# Mutating a minibinder against a protocatechuate 3,4-dioxygenase subunit

The target was the alpha subunit of protocatechuate 3,4-dioxygenase from Lentzea.

Target sequence: MTEATPGQTVGPFFHHALAYPGDSELVPFGAAGSVVLHGHVYDGAGDPVPDAMIEIRQADASGVVPAVGGSLRRRGSAFTGWGRCCTDAAGHYWFSTVEPGLPFFAVTVFARGLLDRLFTRIYLPDATDAVDGLVATRETDGRLRFDIHLQGPSETVFFTFPRT

Starting minibinder: DKRKKTKVFVFKSKATSFEEFIKEVISEVEKELGDIEVDDDIEEDEEEGKIEFNVYAKKTGSDYNVRARKNGDKKFYLLIQEN

Modelled complex:
């Protein structure tokens, strides 16, 4: 399998808003034992953000984080633990996945106008050490809902890292 | 460049056959979109409990792709995506 040489510029894959069809399906949509994670992205004025990209990383249902070799693309049906979804015109994102055994999703948010990407977590409702404000709502049909607020009085808790 | 809207739903299913499942899906799409014209080409995978088809919604004047899947959990999953 071919990988890019060092220093080679690759086309639109370096653009923040690129997500491929199926990138939000960590497992096939509607598969047995699957869960839907969904929500909206809002800016500081409370308006939907239609050009955000949400990336998640998670453990599998047993709590094992899949090892992802450097630049190698995975082939076949193995669970990668990674997904991407661009928001739609209403600011909506969704994922088809499994509930992680380490009971949170690691989340990266990209949006036009951000100086840097933002990091947070979305915790399952039954996580014992969840950060306040980062717990998904379990809807009556079993979907997990979490709205991301980039700024404003309802701003999502984002993790900050020292600049290097 | 306009981003196309996608809606994702999970419903309890009363269907006891694949044909009843298809009818449930169409009914829920009509509730969401109003009057629709269902394309004759419903792609079916009964072994996986999956269907995919297109509809035209009179209210919006838009075409939508519909994907649905029923599994053994008495639920079905519905995705409606504007074309």
């Amino acid at each position: 399998m071919t990988e890019a040489t060092p220093g080679q510029t690759v086309g639109p894959f370096f653009h923040h808003a690129l997500a491929y069809p199926g990138d939000s399906e960590l497992v096939p949509f509607g598969a047995a034992g699957s869960v839907v994670l969904h929500g909206h992205v809002y800016d500081g004025a409370g308006d939907p953000v239609p050009d955000a990209m949400i990336e998640i990383r998670q453990a599998d249902a047993s709590g094992v984080v899949p090892a992802v070799g450097g630049s190698l693309r995975r082939r076949g049906s193995a669970f990668t633990g990674w997904g991407r979804c661009c928001t739609d015109a209403a600011g909506h994102y969704w994922f088809s996945t499994v509930e992680p055994g380490l009971p949170f999703f690691a989340v990266t948010v990209f949006a036009r106008g951000l100086l840097d990407r933002l990091f947070t977590r979305i915790y399952l409702p039954d996580a014992t050490d969840a950060v306040d404000g980062l717990v998904a709502t379990r809807e009556t049909d079993g979907r997990l809902r979490f709205d991301i607020h980039l700024q404003g009085p309802s701003e999502t808790v984002f993790f900050t890292f020292p600049r290097t | 460049d306009k981003r196309k809207k996608t809606k994702v739903f999970v419903f309890k299913s009363k269907a006891t056959s694949f044909e009843e499942f298809i009818k449930e899906v169409i009914s829920e799409v009509e509730k969401e979109l109003g009057d629709i014209e269902v394309d004759d080409d419903i792609e079916e995978d009964e072994e996986e409990g999956k269907i995919e088809f297109n509809v035209y919604a009179k209210k919006t004047g838009s075409d939508y792709n519909v994907r649905a899947r029923k599994n053994g959990d008495k639920k079905f999953y519905l995705l409606i995506q504007e074309n």

All structures and binding effects described here were predicted by computer, not measured.

## The binder's N-terminal loop

Relative to the starting design, which served as the first template, K4N was predicted to bind worse. The binder's Lys4 had only grazed the target's Asp88, yet with asparagine the binder had no reliable placement on the target. So slight a contact did not explain the loss, and the template kept its lysine.

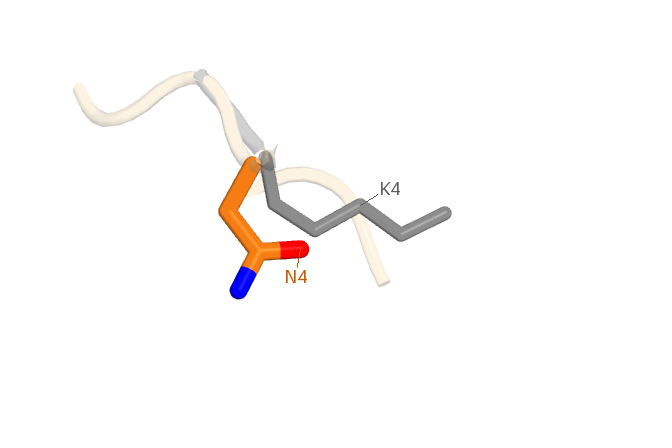
K4N is laid onto the earlier design's pose with no target residue near enough to draw; close-ups show old side chains in gray, new ones in orange and target residues in blue. Each close-up shows one of several predicted models, with close polar atoms joined by dashes; the description keeps to bonds found in a majority of the models.

## The strands facing the target's Phe29 and Asp141

Introducing K75L in round 2 gave far looser predicted binding. Lys75, on the binder's sixth strand, had donated a hydrogen bond to the backbone of the target's Asp141, and the mutant could not be docked with confidence. Leucine may have been too hydrophobic for this polar spot, though the lost bond need not have been the cause. Lys75 stayed.

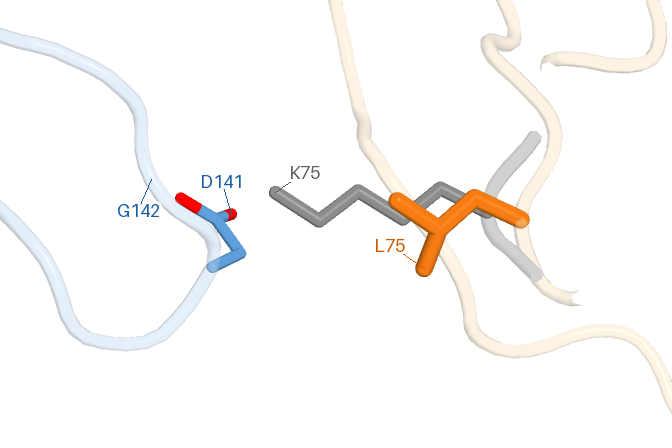
K75L is shown beside the target's Asp141 and Gly142.

The computed effect of R69F in round 3 was strongly unfavorable. From the binder's fifth strand, Arg69 had hydrogen-bonded to the backbone of the target's Phe29 and rested against Gly30. Exposed loop carbonyls suit a long, flexible hydrogen-bond donor, and a phenyl ring offers them no such partner. That may be why the mutant, which was discarded, found no convincing binding mode.

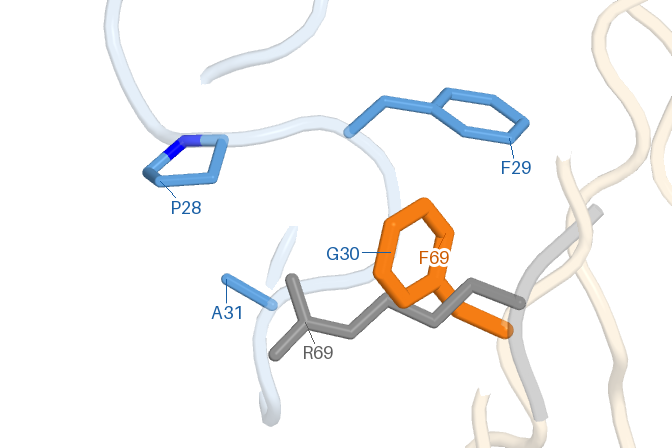
R69F is shown with the target loop from Pro28 to Ala31.

Round 4 combined F9I with Y77W, and the binder's modelled hold became much looser. Phe9, on its first strand, had merely brushed the target's Arg143, while Tyr77, on the sixth, had lain against Phe29 and Gly30. No dependable complex emerged. Tryptophan may have been too bulky, but its effect could not be separated from that of F9I, and neither was kept.

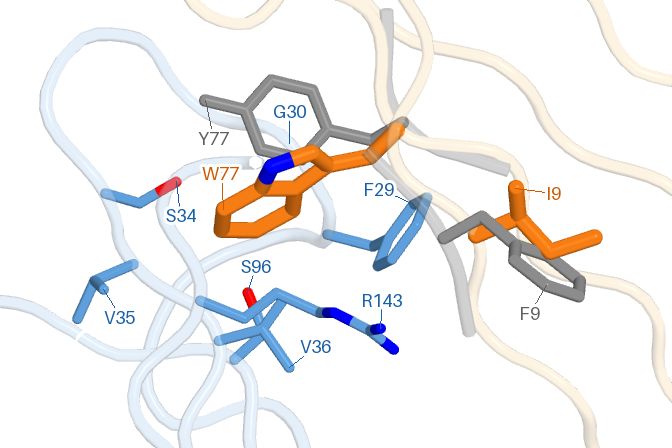
Y77W and F9I are shown with target residues including Phe29, Gly30, Val36 and Arg143.

In round 5, R69Y and K75Q rendered the binder far less sticky in the prediction. They replaced the side chains that had bonded to the target backbone at Phe29 and Asp141, and the binder's position became uncertain. Tyrosine and glutamine can both donate hydrogen bonds, so polarity alone was apparently insufficient; reach or positive charge may have mattered at either site. The template was unchanged.

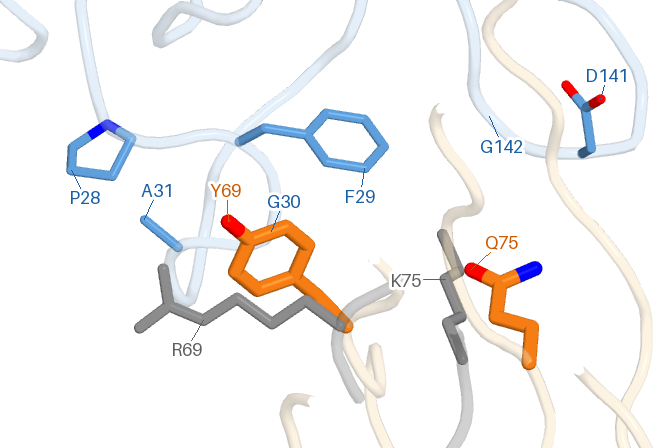
R69Y and K75Q are shown with the target's Pro28 to Ala31, Asp141 and Gly142.

Relative to the template, the round 6 pair, E19D and Y77F, was predicted to bind better. Binder position 19, in the first helix, made no lasting target contact with either residue. Phe77 kept the tyrosine's contacts with the target's Phe29 and Gly30 and added Val36. Removing the hydroxyl plausibly let the ring settle into this hydrophobic patch, although E19D may also have contributed. The binder's Lys75 lost its hydrogen bond to Asp141, so that bond was evidently dispensable here. Both mutations entered the template.

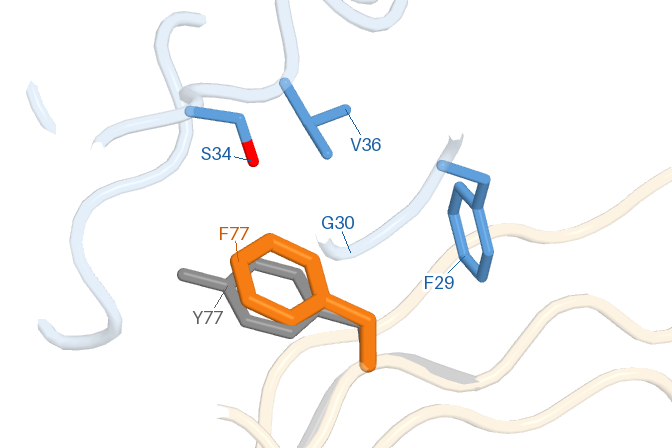
Y77F is shown with the target's Phe29, Gly30, Ser34 and Val36.

## The first strand and the central sheet

When V10L was introduced in round 7, predicted binding loosened sharply. Val10, on the binder's first strand, had packed against the target's Asp141 and Arg143, whereas the leucine mutant had no trustworthy pose. Valine branches at its beta carbon, which favors a strand and keeps its bulk near the backbone. Leucine branches farther out and may have fitted poorly. Valine was retained.

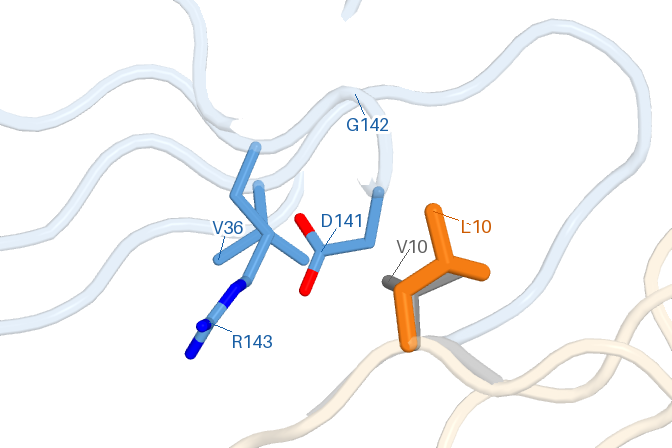
V10L is laid onto the earlier design's pose near the target's Val36, Asp141, Gly142 and Arg143.

Round 8 paired F77Y with L79I, and the computed effect was highly unfavorable. On the binder's sixth strand, Phe77 had covered the target's Phe29, Gly30 and Val36, and Leu79 had touched Phe29 and Trp94. The mutant could not be placed reliably and was dropped. Since the starting design had tolerated Tyr77, the altered branching at position 79 was a plausible culprit, though it was not tested alone.

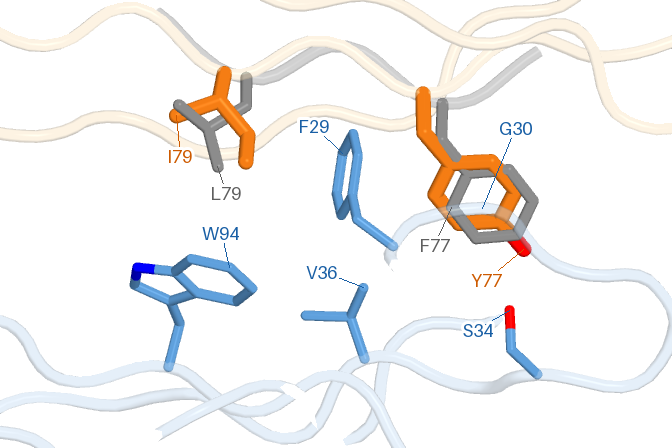
F77Y and L79I are shown with the target's Phe29, Gly30, Ser34, Val36 and Trp94.

The mutations in round 9 were R69M and F77Y, and the modelled grip on the target was far weaker. The contacts of the binder's Arg69 and Phe77 around the target's Phe29 and Gly30 gave way to an ill-defined complex. Methionine is flexible like arginine but cannot donate its hydrogen bond. This fitted a need for arginine at position 69, although the restored hydroxyl at 77 confounded the comparison. Neither mutation was adopted.

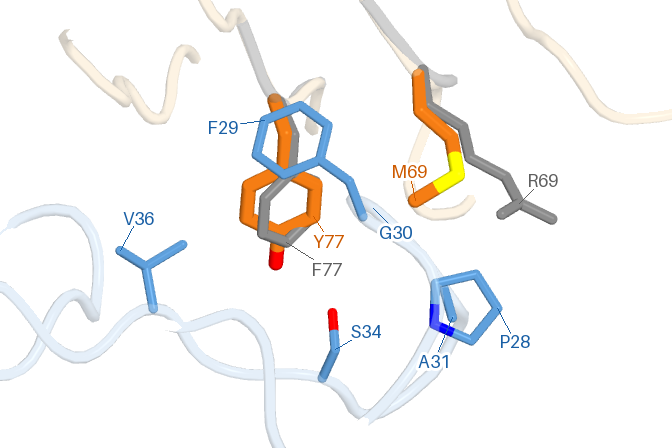
F77Y and R69M are laid onto the earlier design's pose beside the target's Pro28 to Ala31, Ser34 and Val36.

Together, T6D and R67I made the binder much less sticky in the round 10 prediction. Thr6, on its first strand, had formed backbone hydrogen bonds to the target's Asp88 and His92 and leaned on Trp94. Arg67, on the fifth, had made a salt bridge with Glu25. Aspartate is a poor strand former and might have been repelled by Asp88, while isoleucine cannot pair with Glu25. Either could explain the lack of a credible pose, and both were set aside.

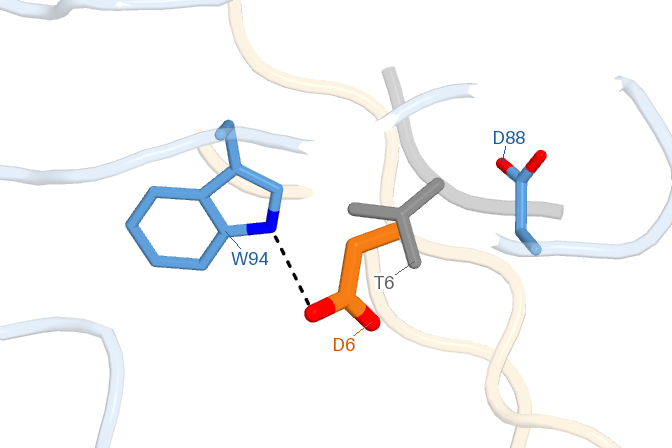
T6D is shown with the target's Asp88 and Trp94.

Compared with the template, V10I with F11R was expected to bind better in round 11. The binder's Ile10 packed on the target's Asp141 and Arg143 as valine had, and its neighbor at position 11 made no persistent contact before or after. Elsewhere, the binder's Arg69 gained a contact with Ala31. Unlike leucine, isoleucine preserves beta branching, which may explain why it was accommodated, but the gain belonged to the pair. Both were carried forward.

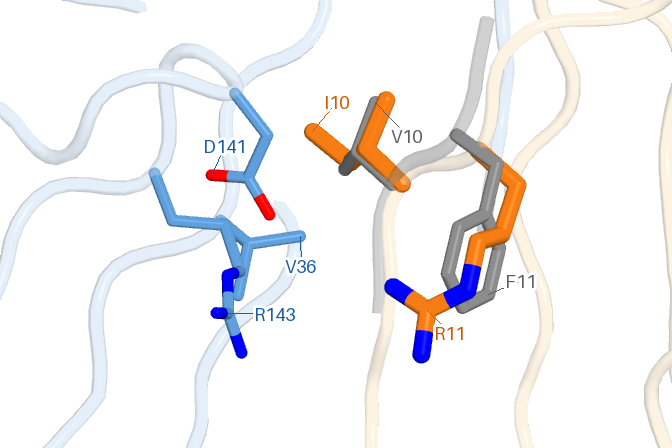
V10I and F11R are shown with the target's Val36, Asp141 and Arg143.

## Around the target's Asp88 loop

Introducing K5L in round 12 produced tighter predicted binding. Lys5, on the binder's first strand, had packed against the target's Ala89, and leucine reached Ala90 as well. Alanine methyl groups offer a small nonpolar surface with no partner for a charge, so a hydrophobic side chain was probably the better match. This single mutation joined the template.

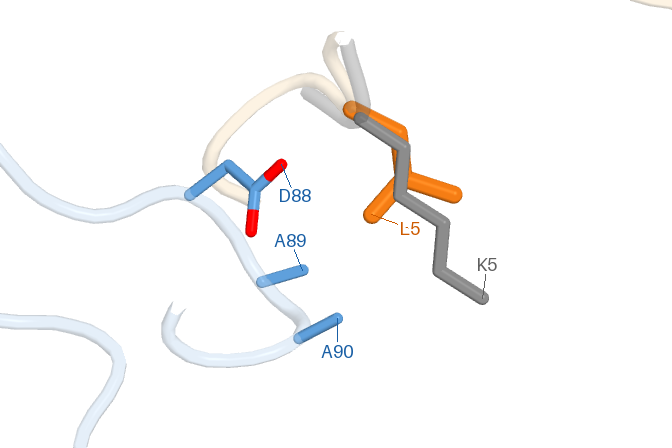
K5L is shown with the target's Asp88, Ala89 and Ala90.

In round 13, the calculated effect of R3K with L78Q was severely unfavorable. Arg3, in the binder's N-terminal loop, had hydrogen-bonded to the backbone of the target's Pro50 and lain against Asp51 and Asp88. Leu78, on the sixth strand, had scarcely met Phe29. The mutant had no well-defined docking and was rejected. Lysine keeps the charge but lacks arginine's flat, multi-donor head; alternatively, glutamine may have unsettled the binder's sheet.

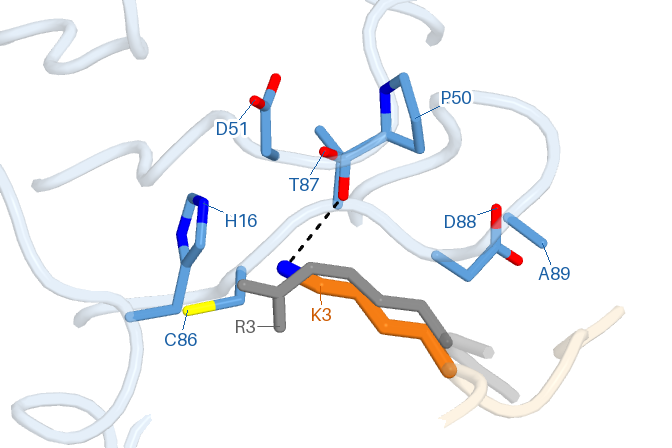
R3K is shown with target residues including Pro50, Asp51 and Asp88.

## The binder's sheet and helix

Round 14 brought R67A and Q81R, and the predicted hold was far looser. The binder's Arg67 had paired with the target's Glu25, whereas alanine only skimmed Phe29. Gln81, on the sixth strand, had lightly touched Trp94, and arginine there found no stable partner. The lost salt bridge was the likelier cause, consistent with round 10, though neither round isolated it. The template stood.

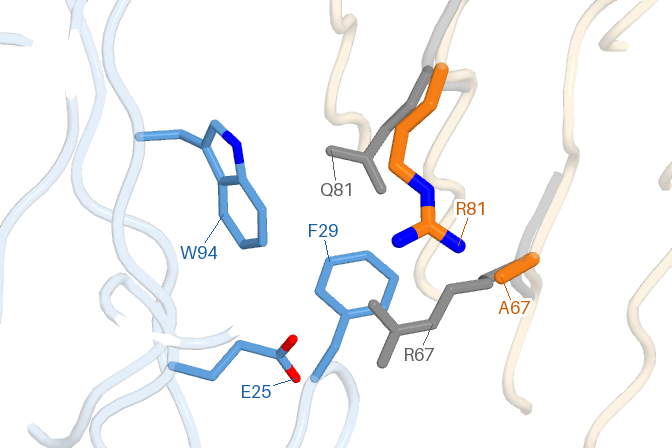
R67A and Q81R are shown with the target's Glu25, Phe29 and Trp94.

In round 15, F21L and A57S rendered the modelled binder stickier toward the target. Neither position, in the binder's first helix and fourth strand respectively, made sustained target contact before or after. However, the binder's Arg11 now formed a salt bridge with the target's Asp141. A subtle shift in the fold may have brought the charges together, but the contacts did not reveal how. The pair became part of the template.

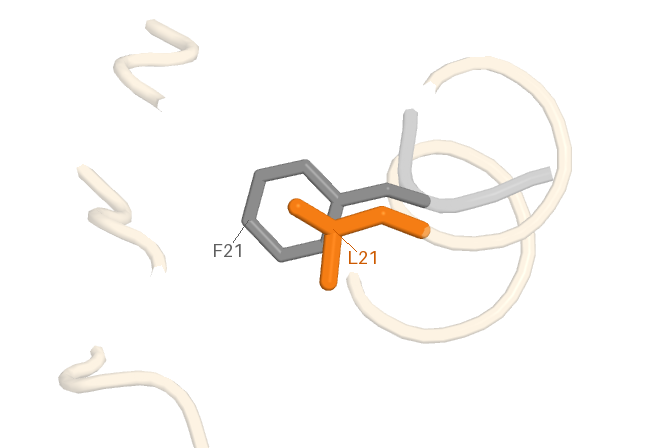
F21L is shown with no target residue close enough to be drawn.

## Along the binder's first strand

Relative to the template, L5N with I10H was predicted to bind far worse in round 16. The binder's Leu5 had covered the target's Ala89 and Ala90, and Ile10 had packed on Asp141 and Arg143. With more polar residues at both sites, no confident complex was found. Asparagine gave up the hydrophobic surface and histidine the beta branching, so either might have been responsible. Neither was retained.

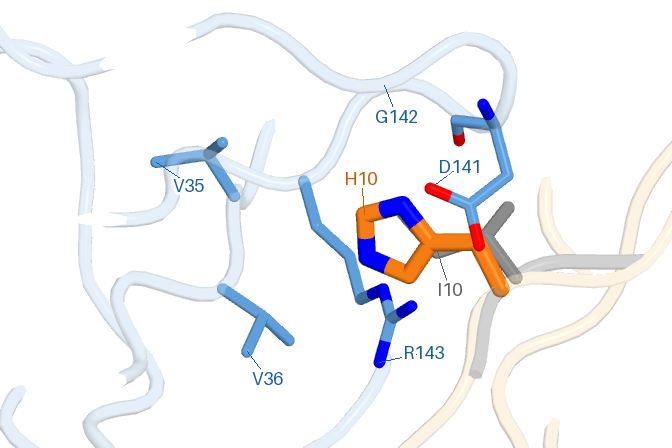
I10H is shown with the target's Val35, Val36, Asp141, Gly142 and Arg143.

## The resulting design

The best design was the template from round 15, carrying K5L, V10I, F11R, E19D, F21L, A57S and Y77F. Its interface was modelled with confidence, and it was predicted to bind far better than the start.

Final sequence: DKRKLTKVFIRKSKATSFDELIKEVISEVEKELGDIEVDDDIEEDEEEGKIEFNVYSKKTGSDYNVRARKNGDKKFFLLIQEN

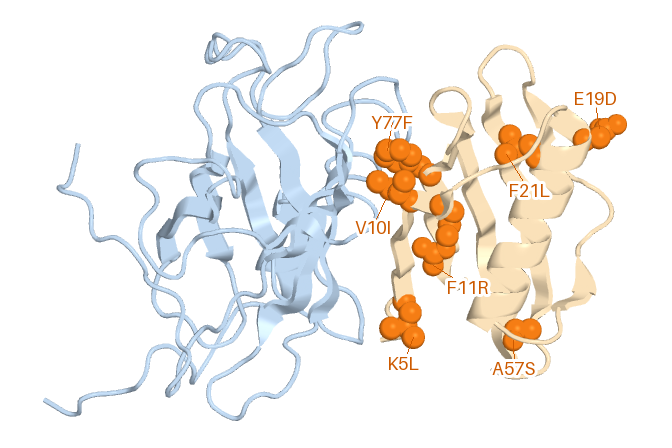
The final complex is shown with the target in pale blue, the binder in pale orange and side chains that differ from the start as orange spheres.

## What this target asks of a binder

The predictions favored a first strand anchored by backbone hydrogen bonds, from the binder's Thr6 to the target's Asp88 and His92 and from Val8 to Arg143. Along that strand, they favored leucine at position 5 over the target's alanines and a beta-branched valine or isoleucine at position 10. The target's hydrophobic patch of Phe29, Val36 and Trp94 was covered by the binder's Val8, Phe77 and Leu79.

Around this patch, the favored designs placed binder arginines at positions 3 and 69, against the target backbone at Pro50 and Phe29, and at 11 and 67, opposite Asp141 and Glu25. The binder's Asn71 added hydrogen bonds to the target backbone at Gly30 and Ala31.

The clearest things to avoid, each predicted to weaken binding on its own, were leucine at binder position 10 or 75, phenylalanine at 69 and asparagine at 4. Paired mutations also cautioned, less conclusively, against replacing Arg3, Thr6, Arg67 or Leu79, or enlarging the ring at position 77.